The target is the HTH Mu-type domain-containing protein from Enterobacterales.

Target sequence: MKKEWYTAMELTGVGELPRSPQGVNARAKREEWLRQKRTGVQGRAIEYHYSCFPESTLTVLELNETSPEYQVQKQDPLSIWVSAFNLLTEEEKEVITEVILRDGIRSFLEKITAT

Starting minibinder sequence: SPEEQREFERLMRQGRRLLRLLERERDPEEQIALAFDILIILNSLAERAPGSPENARRFARLARRSLFAFFRLASQ

Every structure and every effect on binding described here was computed, and none was measured.

The first variant, Q14Y, put a large aromatic ring in place of a glutamine in helix 1 of the binder. The starting design served as the template, the best design so far, but it had no reliable placement on the target, so no contacts could be assigned to Gln14. The predicted effect was unfavorable for binding. The variant could not be placed either, which left the result unexplained.

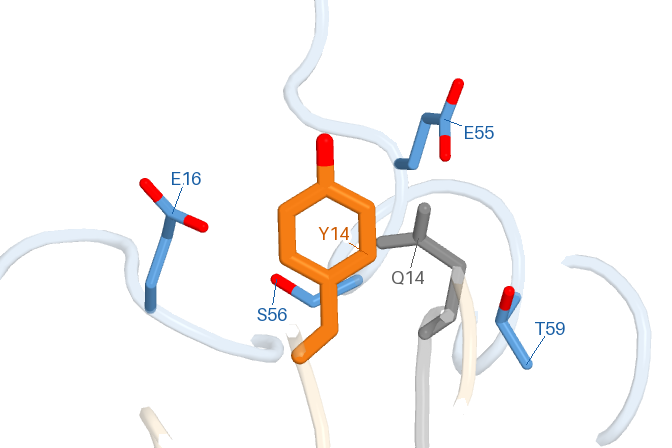
Q14Y is shown with the old side chain in gray, the new one in orange, and target residues Glu16, Glu55, Ser56 and Thr59 in blue. The close-ups each come from a single predicted structure, whose polar contacts are dashed; some don't hold up in repeat predictions, and the text doesn't count them.

L39E exchanged a hydrophobic leucine in helix 2, its partners unknown, for a negatively charged glutamate. Scored against the target, the variant showed a loss in predicted affinity. Its position remained uncertain, so the loss could not be traced to a contact.

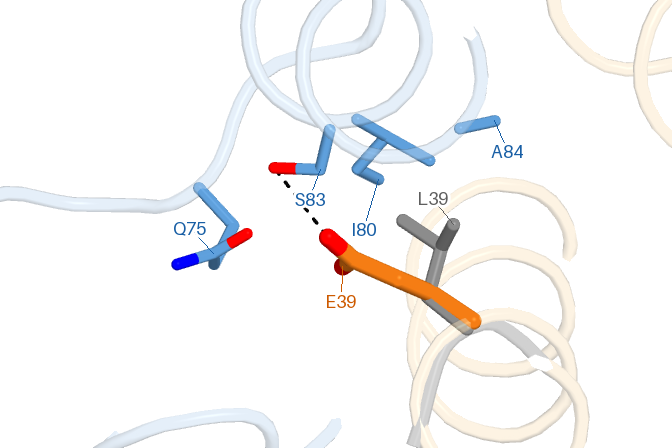
L39E is shown near target Gln75, Ile80, Ser83 and Ala84, with the old binder overlaid on the new pose.

L18E made the same exchange in helix 1, at another leucine without assignable contacts. Introducing it lowered the binder's computed affinity. Again, no trustworthy complex emerged to show why.

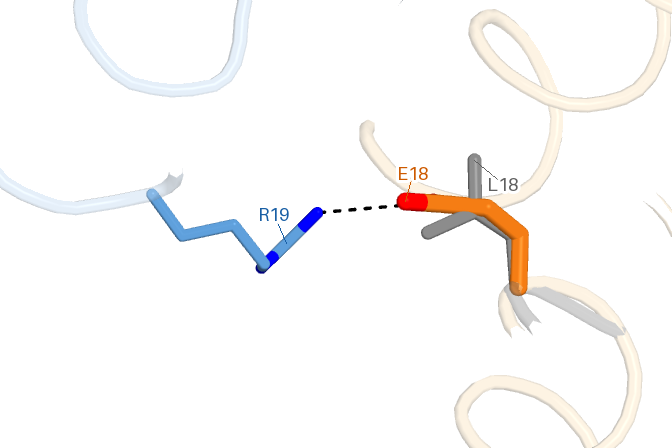
L18E is shown near target Arg19, with the old binder overlaid on the new pose.

I41L kept the size and hydrophobicity of a helix 2 isoleucine, whose contacts were also undefined, and moved only its branch point. Against the template, it was predicted to leave a poorer binder. Side-chain shape may have mattered, but the modelled arrangement was too doubtful to say how.

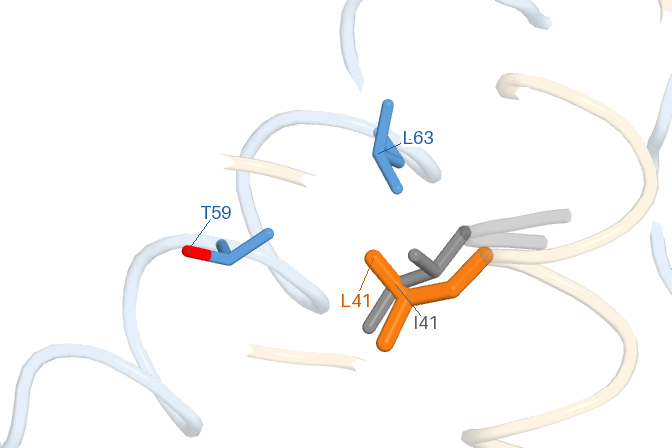
I41L is shown with target Thr59 and Leu63.

D37I replaced a helix 2 aspartate, as yet without known partners, with a nonpolar isoleucine. It yielded a binder expected to grip the target less firmly. With no dependable complex, the cause stayed open, and the starting design remained the template.

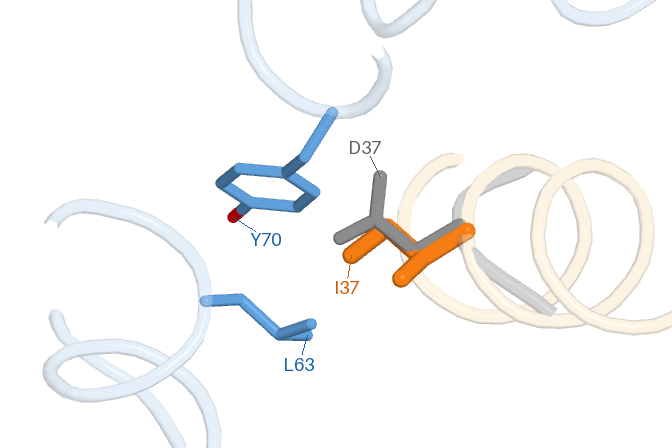
D37I is shown near target Leu63 and Tyr70, with the old binder overlaid on the new pose.

F36Q turned a helix 2 phenylalanine, likewise without defined contacts, into a polar glutamine. The computed effect was favorable for binding. The binder now took up a well-defined position, with Gln36 resting against target Val72 and Lys74. This target loop offers backbone groups and a charged side chain, so a flexible amide plausibly suited it better than a hydrophobic ring. The variant became the template.

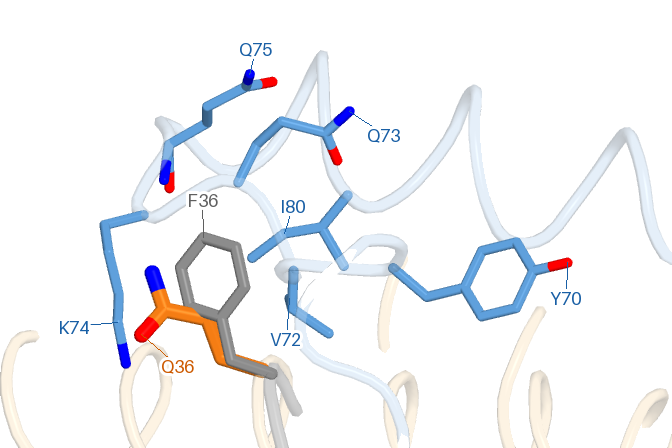
F36Q is shown with target Tyr70, Val72, Gln73, Lys74, Gln75 and Ile80.

Q36H substituted a polar ring for the glutamine that lay against target Val72 and Lys74. This variant scored about the same in predicted affinity. His36 formed a hydrogen bond to the backbone of target Tyr70 and touched Gln75, while binder Ile40 and Glu47 lost their packing with target Val72 and Tyr70, respectively. The gains and losses may have cancelled, and the template kept Gln36.

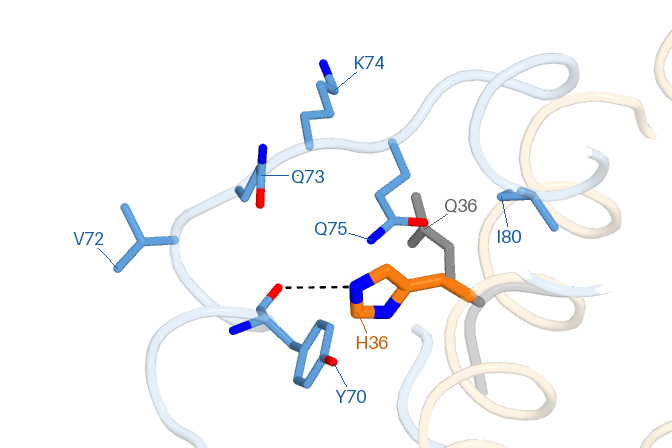
Q36H is shown with target Tyr70, Val72, Gln73, Lys74, Gln75 and Ile80.

A33G removed the methyl group of a helix 2 alanine that only grazed target Gly13 and Arg19. Introducing it raised the modelled affinity. Gly33 made no consistent contact with the target, so no new interaction accounted for the gain. Glycine usually costs a helix some stability, but here it may have left more room for the target's loop. The change was carried forward.

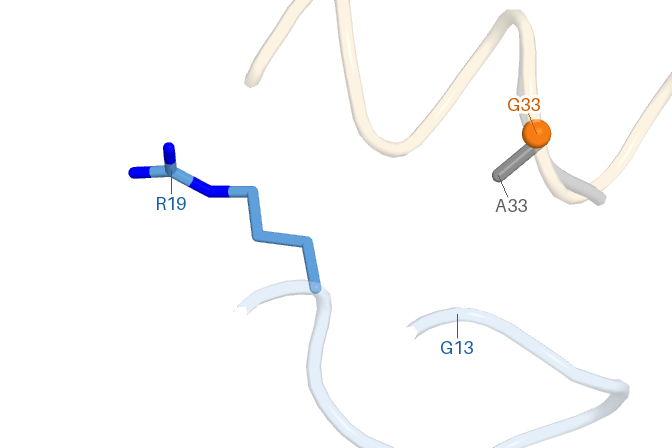
A33G is shown with target Gly13 and Arg19.

Q14D placed a negative charge in helix 1. In the template, Gln14 lay against target Glu55, Ser56 and Thr59, with hydrogen bonds to Glu55 and the Ser56 backbone. The change was predicted to make a poorer binder. Asp14 still touched Glu55 and Ser56 and formed a hydrogen bond to Thr59, but its carboxylate sat close to that of Glu55. Binder Leu18 gained contact with target Glu16, while binder Leu11 lost target Leu63. Repulsion between the two acids was the likeliest cause, and the change was dropped.

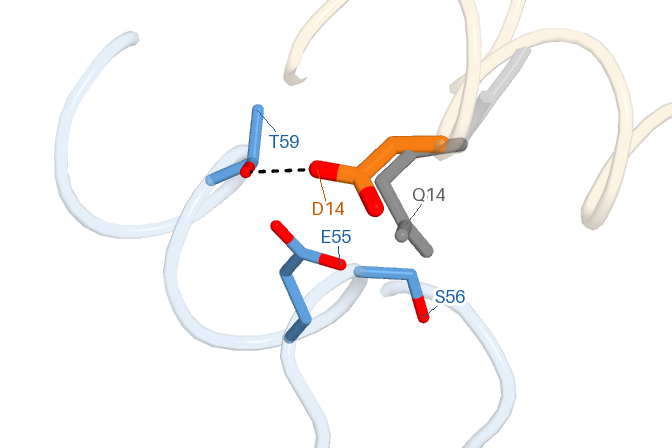
Q14D is shown with target Glu55, Ser56 and Thr59.

Q14A shortened the same glutamine, with its hydrogen bonds to target Glu55 and Ser56, to a methyl group. The resulting binder was computed to hold the target more firmly. Ala14 fitted against target Ser56 and Thr59, and binder Arg10 and Leu18 gained packing with target Glu55 and Glu16, respectively, although binder Glu30 lost a hydrogen bond to the backbone of target Arg19. Taken with the tyrosine and aspartate results, this suggested that a small, uncharged side chain was worth more here than hydrogen bonding. Ala14 joined the template.

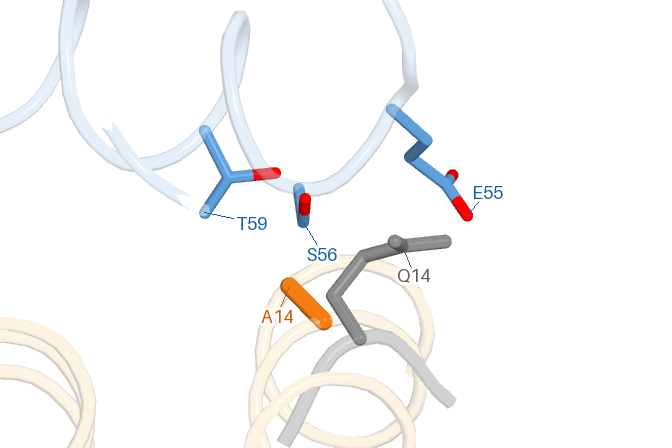
Q14A is shown with target Glu55, Ser56 and Thr59.

R13N put a short, neutral asparagine in place of a helix 1 arginine that lay along target Glu55 and formed a salt bridge with it. The effect on binding was predicted to be unfavorable. Asn13 had no persistent contact with the target, probably because it lacked both the reach and the charge to engage the glutamate. Arg13 stayed.

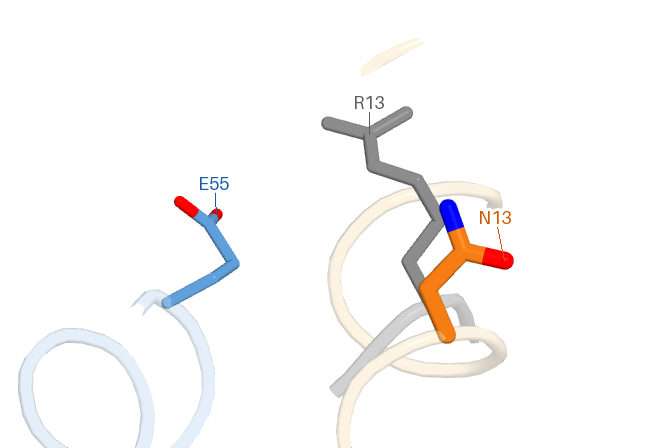
R13N is shown with target Glu55.

S44G removed the side chain of a helix 2 serine that rested on target Leu63. Scored against the target, it gave a large gain in predicted affinity. Gly44 itself only brushed target Tyr70, but its neighbors gained packing: binder Leu39 with target Ala84, Ile40 with target Gln71, and Ile41 with target Val60. Binder Arg10 lost its hydrogen bond to target Thr59, and binder Leu42 lost contact with target Leu87. Removing the serine probably let helix 2 settle into a better fit. This variant became the template.

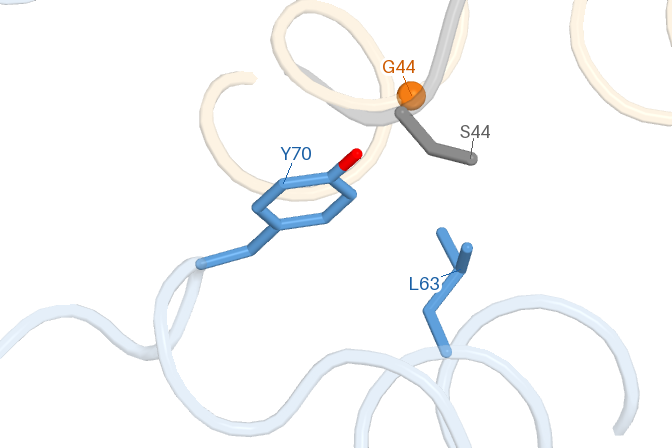
S44G is shown with target Leu63 and Tyr70.

I40M gave helix 2 a longer, more flexible side chain where isoleucine touched target Leu63, Tyr70 and Gln71. Introducing it left the expected affinity essentially as it was. Met40 kept Leu63 and Tyr70 and reached target Val60 and Asn64 in place of Gln71. Binder Gln36 gained a hydrogen bond to the backbone of target Lys74, but binder Arg13 and Ile41 lost packing with target Glu55 and Val60, respectively. The contacts seemed merely redistributed, and Ile40 was retained.

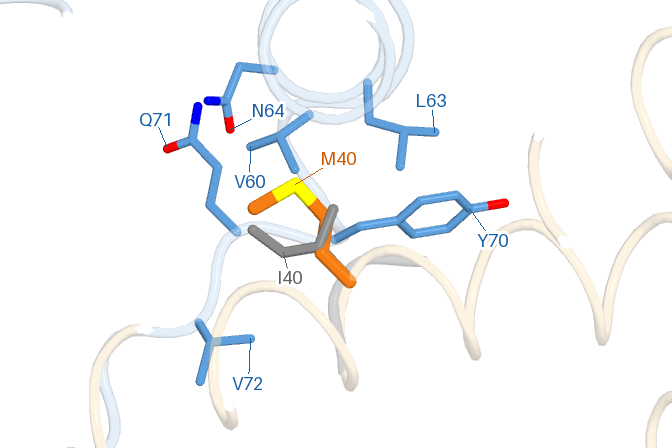
I40M is shown with target Val60, Leu63, Asn64, Tyr70, Gln71 and Val72.

L21N swapped a helix 1 leucine, which leaned on target Glu16, for a polar asparagine. Against the template, it was predicted to leave a far poorer binder. Asn21 hardly reached Glu16, and distant contacts shifted too, with binder Ile40 losing target Gln71 and binder Asn43 losing target Leu87. Binder Arg10 and Leu42 regained target Thr59 and Leu87, and binder Glu7 moved away from the like charge of target Glu62, but these shifts did not compensate. Leu21, which was kept, may have steadied the whole pose by covering the nonpolar stem of Glu16.

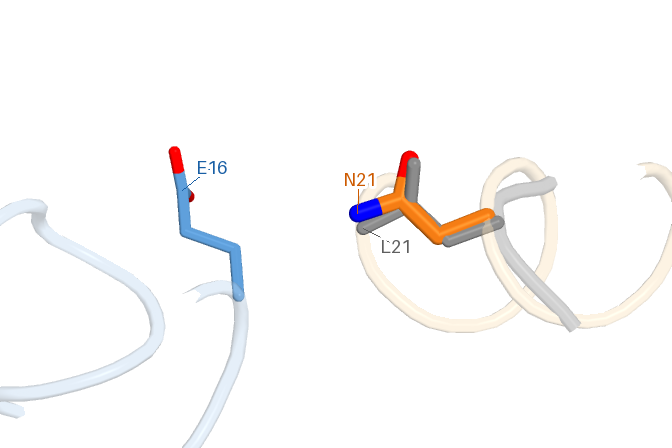
L21N is shown with target Glu16.

D37S replaced the helix 2 aspartate that formed a hydrogen bond to the backbone of target Gly15 and lay against target Val60. It yielded a binder modelled to grip much less firmly. Ser37 kept the hydrogen bond but not the Val60 contact. Binder Leu11 shifted from target Leu63 to Thr59, binder Ile40 picked up Val60, and binder Arg13 and Ala46 lost packing with target Glu55 and Leu87, respectively. A hydrogen bond alone was apparently not enough, and since isoleucine had also fared worse, the aspartate's shape and charge may both have counted. The template kept Asp37.

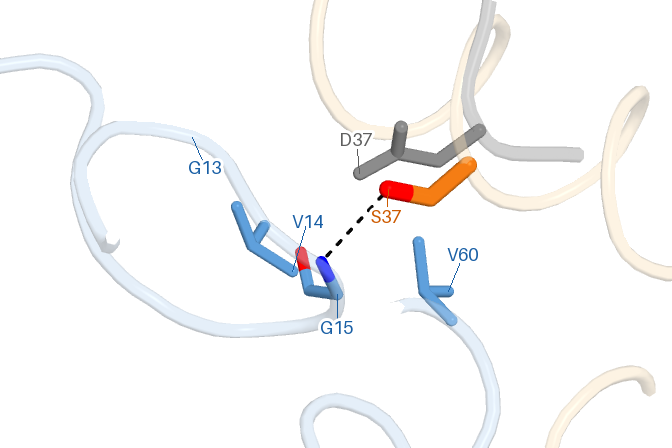
D37S is shown with target Gly13, Val14, Gly15 and Val60.

Q36L put a hydrophobic side chain of similar size in place of the helix 2 glutamine, which in this template touched target Val72. The computed effect was strongly unfavorable for binding. The binder could no longer be placed reliably on the target. Phenylalanine and leucine had both left the complex uncertain, whereas glutamine and histidine had both defined it, which pointed to a need for polarity here. Gln36 stayed.

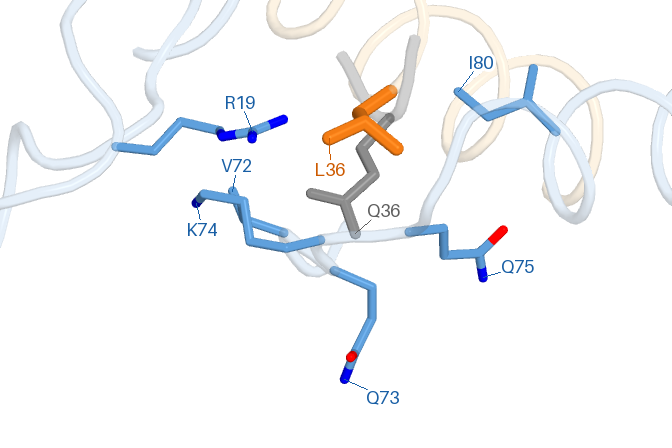
Q36L is shown with target Arg19, Val72, Gln73, Lys74, Gln75 and Ile80.

E29D shortened a helix 2 glutamate that made only glancing contact with target Arg19. The variant showed no appreciable change in predicted affinity. Asp29 met Arg19 just as lightly, and binder Gln36 gained a hydrogen bond to the backbone of target Lys74. At the rim of the interface, the length of the acid probably mattered little, and the change was not kept.

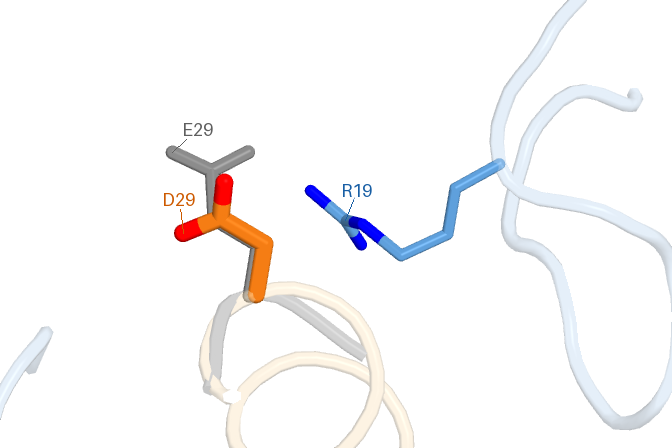
E29D is shown with target Arg19.

The best design overall carried Q14A, A33G, F36Q and S44G. It was predicted to bind far better than the starting design, and its interface was modelled with confidence.

Final sequence: SPEEQREFERLMRAGRRLLRLLERERDPEEQIGLAQDILIILNGLAERAPGSPENARRFARLARRSLFAFFRLASQ

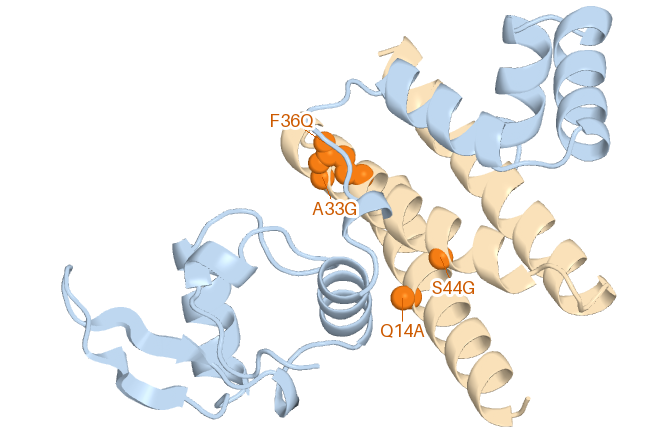
The whole final complex is shown with the target in pale blue, the binder in pale orange, and the side chains that differ from the start as orange spheres.

Against this target, the predictions favored a binder that left room for close approach, with alanine at position 14, facing target Ser56 and Thr59, and glycine at 33 and especially at 44. They favored a polar glutamine or histidine at 36, beside the target loop around Val72, and aspartate at 37, against target Gly15 and Val60. In helix 1, they favored arginine at 13 to pair with target Glu55 and leucine at 21 to cover target Glu16.

Hydrophobic side chains carried much of the remaining modelled interface. Binder Leu39 met target Val72, Ile80, Ser83 and Ala84, binder Ile41 met target Val60, and binder Leu18 met target Gly15, Glu16 and Ser56. Either isoleucine or methionine served at 40, against target Leu63 and Tyr70. In helix 3, binder Leu67, Phe68, Phe70 and Phe71 covered a target surface that included Trp81, Phe85, Phe108 and Leu109, although no variant tested them.

The predictions argued against phenylalanine or leucine at 36, aspartate at 14, asparagine at 13 or 21, and serine at 37. They also disfavored tyrosine at 14, glutamate at 18 or 39, isoleucine at 37 and leucine at 41, but those changes were judged without a reliable complex and so offered weaker guidance.